# Design review: a minibinder against a DAC domain-containing protein

The binder covers a surface of this DAC domain-containing protein formed mostly by loops, including a stretch near the N-terminus, with small contributions from helices and strands. The binder itself has 64 residues and two helices. All structures and binding outcomes here are computed predictions, not assay measurements.

Target sequence: MSGLAIEYGSHDRVREIVDRLTYCVEHVSLAFDGWDEPHVKGPGLYFAVVADRDYGDYADPMGDNCWPRESCPTAFAADGFVEAAESVSREQDGGIVVAVDGEIESQMVRFRDLGTRSGETELVDDVSYEPWMGSRHMSAIETSVRPEVVATVTLSEETGRVSVFRDGGAESMERDELGGQWRAE

Starting binder: SPSFFLAGLSPRKRRRFLLHYRILLFIIQDYAEENPDNIEAVEEFKEEAFEQLEEIYEKLLEAQ

Structure prediction before any mutation:
Amino acid sequence: MSGLAIEYGSHDRVREIVDRLTYCVEHVSLAFDGWDEPHVKGPGLYFAVVADRDYGDYADPMGDNCWPRESCPTAFAADGFVEAAESVSREQDGGIVVAVDGEIESQMVRFRDLGTRSGETELVDDVSYEPWMGSRHMSAIETSVRPEVVATVTLSEETGRVSVFRDGGAESMERDELGGQWRAE
Amino acid sequence: SPSFFLAGLSPRKRRRFLLHYRILLFIIQDYAEENPDNIEAVEEFKEEAFEQLEEIYEKLLEAQ
Repeated sequence: MSGLAIEYGSHDRVREIVDRLTYCVEHVSLAFDGWDEPHVKGPGLYFAVVADRDYGDYADPMGDNCWPRESCPTAFAADGFVEAAESVSREQDGGIVVAVDGEIESQMVRFRDLGTRSGETELVDDVSYEPWMGSRHMSAIETSVRPEVVATVTLSEETGRVSVFRDGGAESMERDELGGQWRAE
Repeated sequence: SPSFFLAGLSPRKRRRFLLHYRILLFIIQDYAEENPDNIEAVEEFKEEAFEQLEEIYEKLLEAQ
């Protein structure tokens, strides 16, 4: 499925948003120095990139939105995006909805399990689960098969693992694989 | 409407096509908002985007 990605000049912005989110979660993972402390959970993040602003059919509010929208309305803000993500990563477990133009649509969101809308039970057949996946990863990879969702990006609060999920597949790096020169871009 | 382009695609390929269609609609809207006084450029951009959507459809057909 990854070989079906078609690159347009007009799709460069979508690639840029996924790269921006991946950079952000990698930076937050590498900046936290407590991963090896017993009984300490690190920062956690869960982004969903959506191509349709009408996401209420599969995403519900789960608490007060803590995203600093006035100072950081978009993932492409010149300053403050990584700091905003780091701030919410330590306080709340909710997901963050990002539109394909980079606008932060919502935070403190719960994504519904597949099967709550007609035809969703077959989508599970397209999900490539892996043994290392916890509940956040399983939610994110399942959400990535939705026809409205471009990708999901997670930072594991348990291990610092960074994952990108697209169409039920995973690209994932353990914490000790982060920060390589090939990822500096 | 994208319904013509759904013919012949498997359910999974239809989801991929519809996702690309949604992305293109977002991008066209952004372009129009960034260029509010240049209707001709916006229409040309739309035409180019939908030509690429036809190419996406053909590639999805070939992949199955």

Each variant is built on the current lead and compared with it. Target residues are labelled as such, and all others belong to the binder.

## Lysine in place of Pro11, phenylalanine in place of Ile27

In the first helix, Pro11 has no lasting target contact, while Ile27 rests against target Ser10. With the starting design as the baseline, these mutations raise predicted affinity, and the variant becomes the current lead.

The binder shifts, Lys11 forms a salt bridge with target Glu122, and Phe27 meets target Arg13, Val100 and Asp101. Either the charge pair or the ring's broader surface could explain the gain.

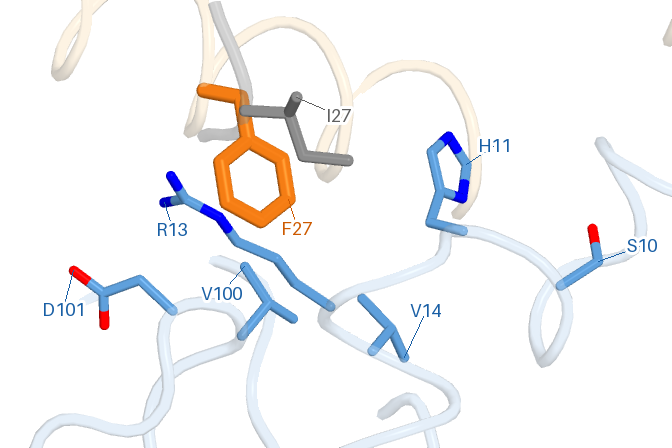
Phenylalanine (orange) in place of Ile27 (gray), with target Ser10, Arg13, Val100 and Asp101 (blue). The close-ups each come from a single predicted structure, whose polar contacts are dashed; the discussion ignores those that don't recur across predictions.

## Tyrosine in place of Arg12 and Ile56, alanine in place of Ile23, threonine in place of Leu24

Arg12 forms salt bridges with target Asp126 and Asp167. Ile23 and Leu24 touch target His11, Ile23 also reaches target Val150, and Ile56 has no steady partner. When these mutations are introduced, the predicted complex is much weaker, and they are dropped.

In a shifted pose, Tyr12 lacks the salt bridges, Ala23 and Thr24 only graze the surface, and Tyr56 meets target His11. Lost charge and reduced hydrophobic bulk may both contribute.

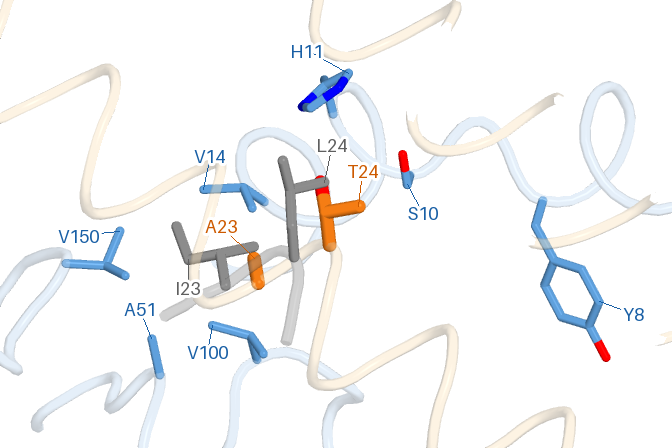
Alanine in place of Ile23 and threonine in place of Leu24, with target His11 and Val150.

## Tyrosine in place of Arg12, glutamine in place of Arg15

Both arginines pair with target Asp126 and Asp167, and Arg15 also hydrogen-bonds to the backbone of target Val145. Under these mutations, computed affinity moves sharply downward, so the lead stands.

Tyr12 brushes target Asp167, and Gln15 hydrogen-bonds to target Asp126. Neutral side chains seem poor partners for this acidic patch.

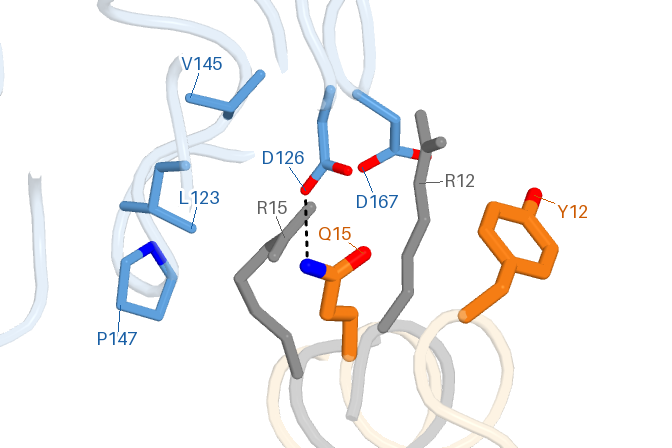
Tyrosine in place of Arg12 and glutamine in place of Arg15, with target Asp126 and Asp167.

## Methionine in place of Arg16, tyrosine in place of Ile23

Arg16 pairs with target Glu7 and touches target Tyr8 and Asp167, while Ile23 lies against target His11 and Val150. Should these mutations be adopted, the target is expected to be held far more weakly. Neither is kept.

The binder cannot be placed reliably, so contacts cannot explain the loss. Tyrosine may be too bulky here.

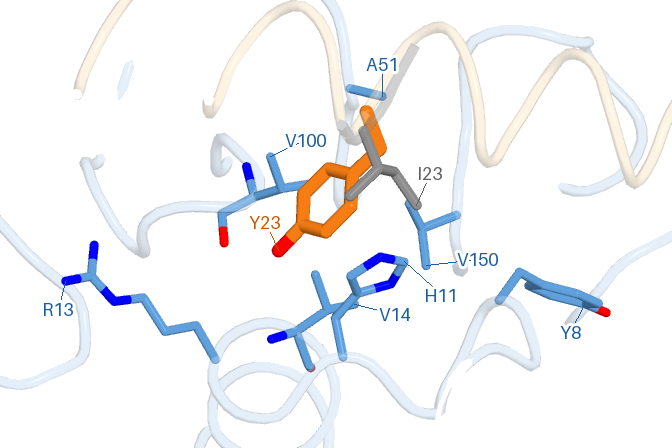
Tyrosine in place of Ile23, overlaid on the earlier pose, with target His11 and Val150.

## Asparagine in place of Arg22, lysine in place of Asp30

Arg22 touches target Glu148 and hydrogen-bonds to the backbone of target Pro147. Asp30 pairs with target Arg53 but sits near the like-charged target Asp101. When these mutations are modeled, the complex is stabilized, and both carry forward.

The pose shifts, Asn22 keeps the backbone bond, Lys30 pairs with target Asp101, and Glu33 takes over target Arg53. Turning repulsion into attraction plausibly helps, though the mutations are not tested separately.

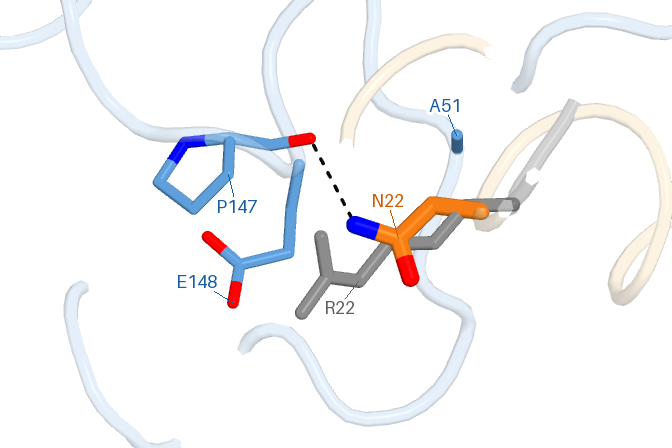
Asparagine in place of Arg22, with target Pro147 and Glu148.

## Aspartate in place of Arg16, valine in place of Ile23 and Ile56, serine in place of Gln29

Arg16 now lacks a steady partner, Ile23 contacts target Val150, and Gln29 and Ile56 skim target Arg53 and Glu7, respectively. These mutations likely make a looser binder than the current lead, which stays.

Val23 meets target His11 and Ala51, Val56 meets target Ile6, and Ser29 is free. Asp16 approaches target Asp167, suggesting repulsion, and Lys11 loses its salt bridge.

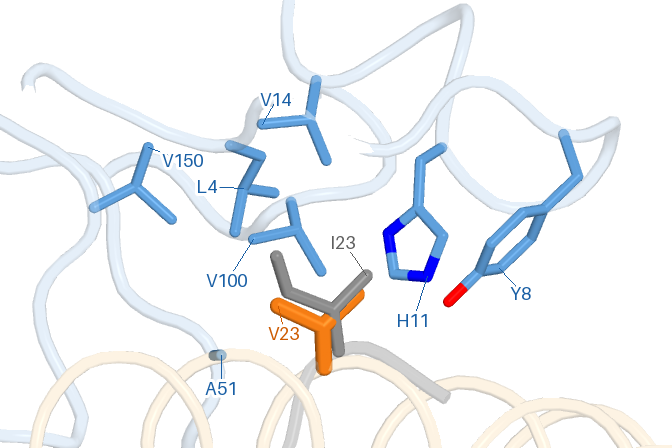
Valine in place of Ile23, with target His11, Ala51 and Val150.

## Phenylalanine in place of Leu19, glutamate in place of Lys30, threonine in place of Glu48, aspartate in place of Glu55

Leu19 sits on target Pro147 and Val150, and Lys30 pairs with target Asp101. Glu48 and Glu55, on the second helix, make little or no contact. Against the current lead, the mutations lower predicted affinity and are discarded.

Phe19 retains only target Val150, while Thr48 and Asp55 add nothing. Glu30 pairs with target Arg13 but lies near target Asp101. Repulsion there, or poorer packing at position 19, may be responsible.

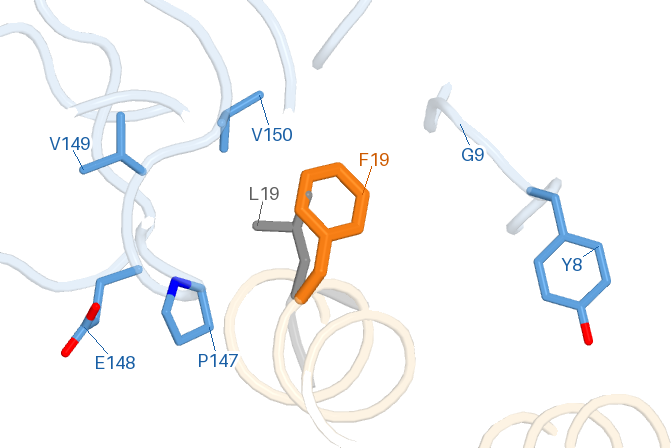
Phenylalanine in place of Leu19, with target Pro147 and Val150.

## Arginine in place of Lys11, tyrosine in place of Phe27

Lys11 pairs with target Glu122, and Phe27 touches target Leu4, Val100 and Asp101. With these mutations introduced, the predicted complex is essentially no different, and the lead is retained.

Arg11 pairs with target Asp126, and Tyr27 rests on target Val100 and hydrogen-bonds to its backbone. Preserving the charge and the ring probably makes this an even trade.

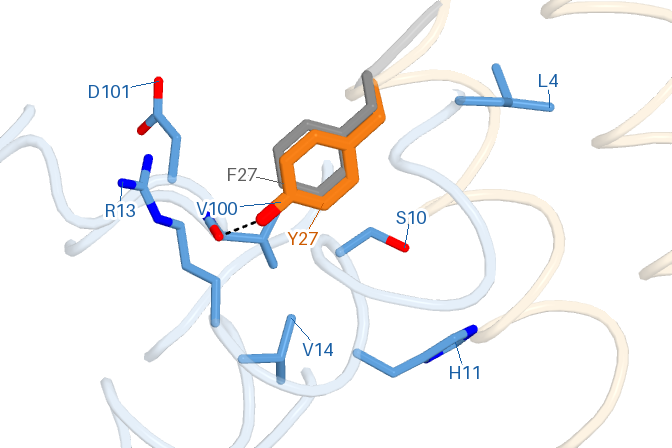
Tyrosine in place of Phe27, with target Leu4, Val100 and Asp101.

## Glutamine in place of His20, lysine in place of Glu48, glutamate in place of Ala49, alanine in place of Glu51

His20 grazes target Glu7 and Glu48 grazes target Ser2, while Ala49 and Glu51 have no steady contact. Under these mutations, computed affinity moves upward, and this variant takes the lead.

Gln20 hydrogen-bonds to the backbone of target Glu7, Glu49 to target His11, and the unchanged Gln52 to target Ser10. Lys48 and the binder's Ala51 stay unengaged. The gain plausibly comes from fastening the target's N-terminal loop to both helices.

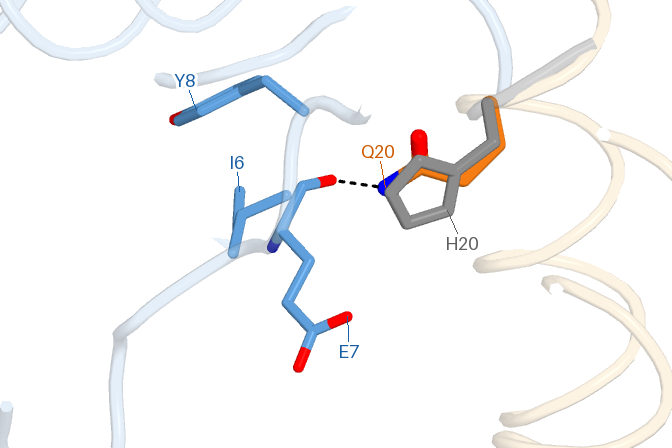
Glutamine in place of His20, with target Ile6, Glu7 and Tyr8.

## Methionine in place of Arg15, isoleucine in place of Gln52

Arg15 bridges target Asp126 and Asp167, and Gln52 hydrogen-bonds to the side chain and backbone of target Ser10. Should this pair be adopted, the target is predicted to be held more weakly, so it is set aside.

Met15 leans on target Leu123 and Ile52 on target Ser10. Nonpolar contact apparently cannot replace the lost polar bonds.

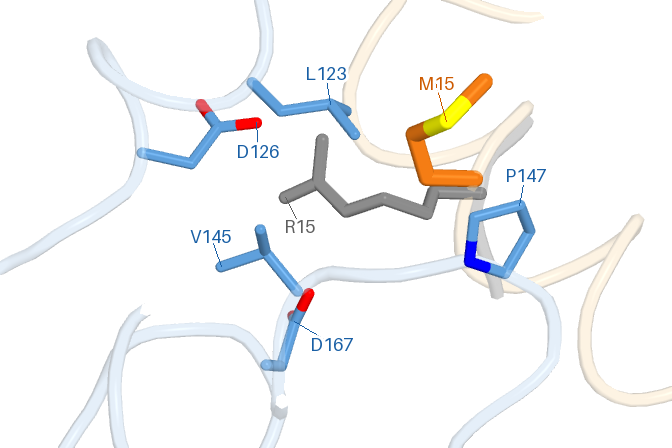
Methionine in place of Arg15, with target Leu123, Asp126 and Asp167.

## Lysine in place of Gln29, alanine in place of Lys59

Gln29 lightly touches target Arg53, and Lys59, on the second helix, pairs with target Glu7. When the mutations are modeled, the complex is destabilized, and the lead remains.

Lys29 finds no partner, and Ala59 touches target Ile6. Losing the salt bridge to target Glu7 may matter, as may added positive charge near target Arg53.

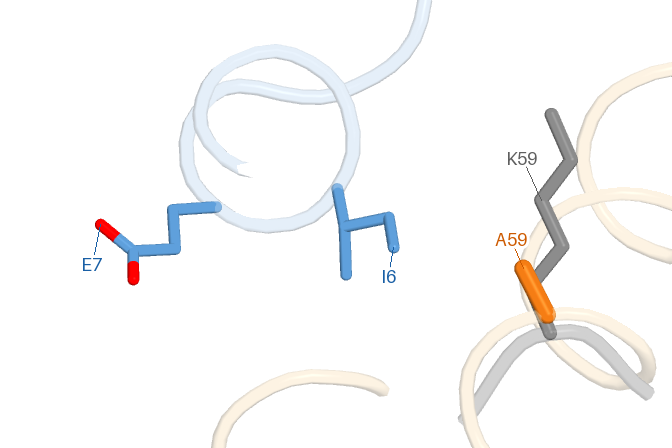
Alanine in place of Lys59, with target Ile6 and Glu7.

## Proline in place of Lys11, glutamate in place of Lys30

Lys11 now only brushes target Glu122, whereas Lys30 still pairs with target Asp101. The mutations are predicted to make a looser binder and are not kept.

Pro11 makes no steady contact. Glu30 again pairs with target Arg13 beside the acidic target Asp101, strengthening the inference that negative charge is unfavorable here.

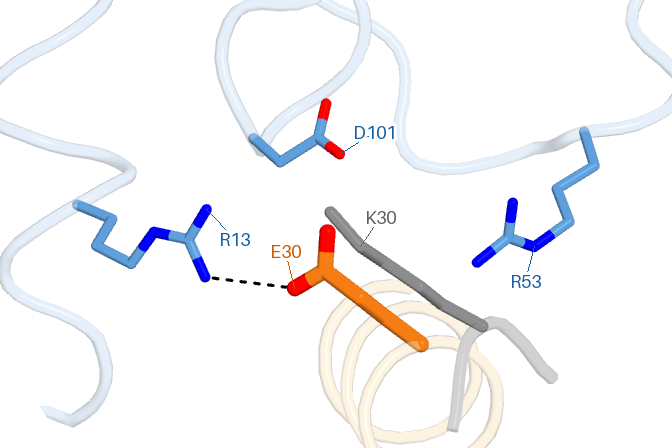
Glutamate in place of Lys30, with target Arg13, Arg53 and Asp101.

## Glutamine in place of Asn22, methionine in place of Glu33

Asn22 bonds to the backbone of target Pro147, and Glu33 pairs with target Arg53. Relative to the current lead, these mutations lower predicted affinity and are dropped.

Both interactions disappear, Gln22 touches target Ala51, and Met33 is unengaged. Leu19 and Gln20 also lose contacts, so the cost may be spread along the helix.

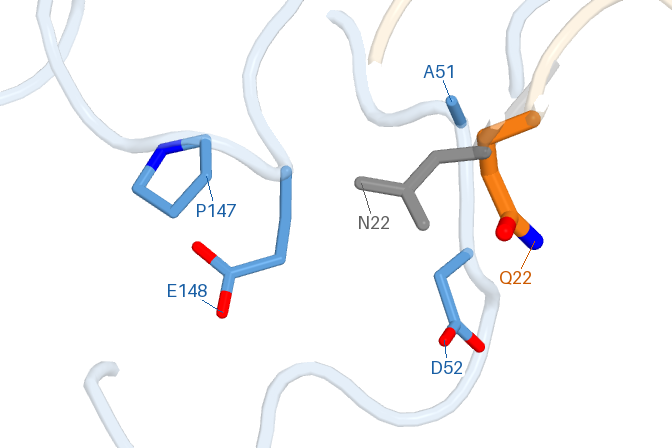
Glutamine in place of Asn22, with target Ala51 and Pro147.

## Arginine in place of Glu33, glycine in place of Asp37

Glu33 pairs with target Arg53, while Asp37, in the connecting loop, has no steady partner. When these mutations are introduced, the modeled complex is about as tight, and the lead is unchanged.

Arg33 lies against target Arg53 despite their like charges, and Gly37 stays free. The Glu33 salt bridge therefore seems dispensable.

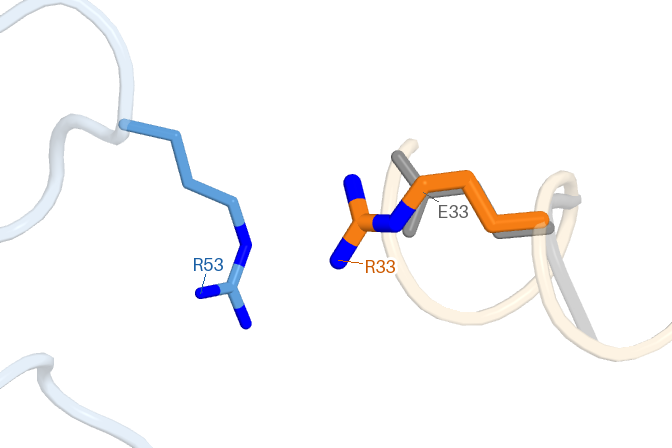
Arginine in place of Glu33, with target Arg53.

## Arginine in place of Lys30, isoleucine in place of Gln52

Lys30 pairs with target Asp101, and Gln52 bonds to target Ser10. Under these mutations, expected affinity moves downward, and neither carries forward.

Arg30 keeps the salt bridge but approaches the positive target Arg53, while Ile52 scarcely reaches target Ser10. Both variants containing Ile52 fare worse, suggesting that glutamine's hydrogen bonds matter.

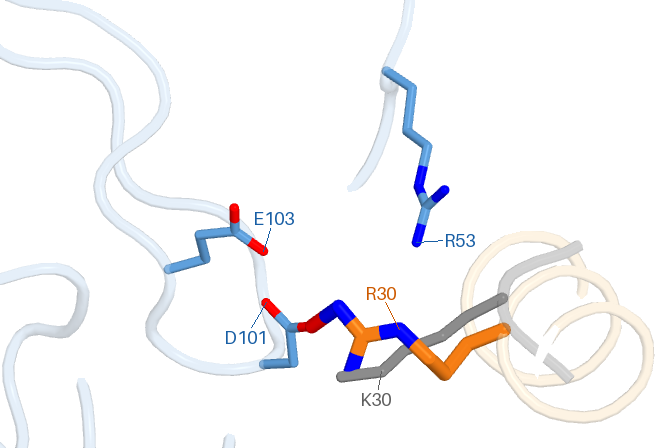
Arginine in place of Lys30, with target Arg53 and Asp101.

## Tyrosine in place of Lys11, lysine in place of Arg15, glutamate in place of Arg16, aspartate in place of Asn22

Lys11 and Arg16 make glancing contacts, Arg15 engages target Leu123, Asp126 and Asp167, and Asn22 bonds to target Pro147. Should this set be adopted, the target is expected to be held more weakly, so the lead stands.

Tyr11 hydrogen-bonds to target Asp126, and Lys15 keeps the salt bridges but loses arginine's packing. Glu16 is unengaged, and Asp22 lacks the backbone bond, probably because its carboxylate cannot donate one. No single cause is isolated.

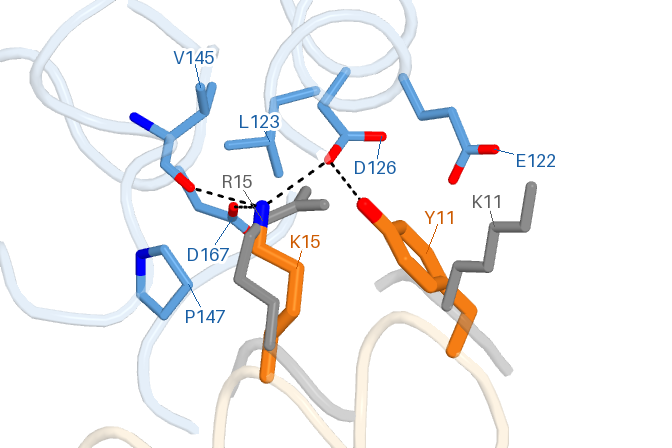
Tyrosine in place of Lys11 and lysine in place of Arg15, with target Leu123, Asp126 and Asp167.

## Alanine in place of Gln20, glutamate in place of Phe27

Gln20 bonds to the backbone of target Glu7, and Phe27 covers target His11, Val100 and Asp101. These mutations are predicted to make a far looser binder and are rejected.

The pose shifts, Ala20 grazes target Ala5, and Glu27 touches target Ser10 and pairs with target Arg13. That salt bridge apparently cannot offset losing the ring and the backbone bond.

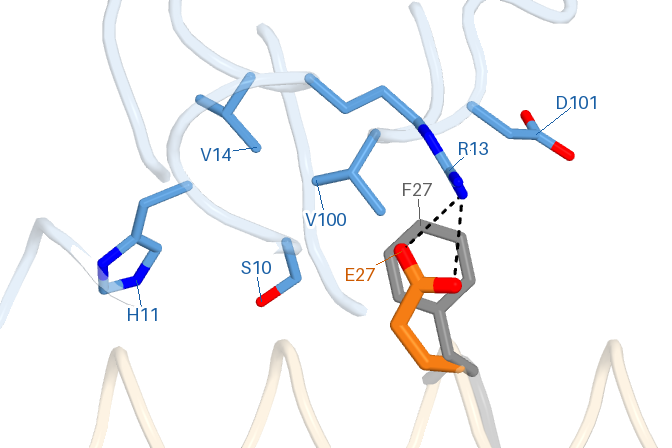
Glutamate in place of Phe27, with target Arg13, Val100 and Asp101.

## What this target wants from a binder

The best design overall carries Lys11, Gln20, Asn22, Phe27, Lys30, Lys48, Glu49 and Ala51. It is predicted to bind far better than the start, with a confidently modeled interface.

Final binder: SPSFFLAGLSKRKRRRFLLQYNILLFFIQKYAEENPDNIEAVEEFKEKEFAQLEEIYEKLLEAQ

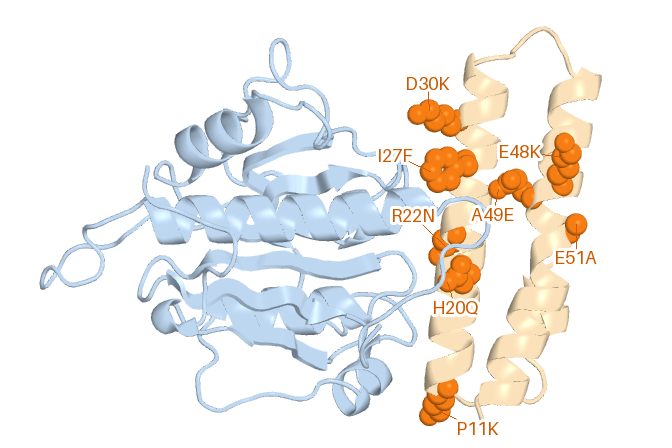
The final complex, with the target pale blue, the binder pale orange and mutated side chains as orange spheres.

The predictions favor a first helix that carries most of the interface. Arginines at 12 and 15 meet target Asp126 and Asp167, and lysine at 30 meets target Asp101. Between them, aliphatic Leu19 covers target Pro147 through Val150, Ile23 meets target Tyr8 and His11, and aromatic Phe26 (never varied) and Phe27 cover target Val100. Amides at 20 and 22 bond to the target's backbone. The second helix adds polar contacts to the target's N-terminal loop through Glu49, Gln52 and Lys59.

The predictions disfavor neutral replacements for Arg12 and Arg15, acids at 16, 22, 27 or 30, smaller or aromatic residues at 23, and isoleucine at 52. Because every variant combines mutations, each positional preference remains an inference.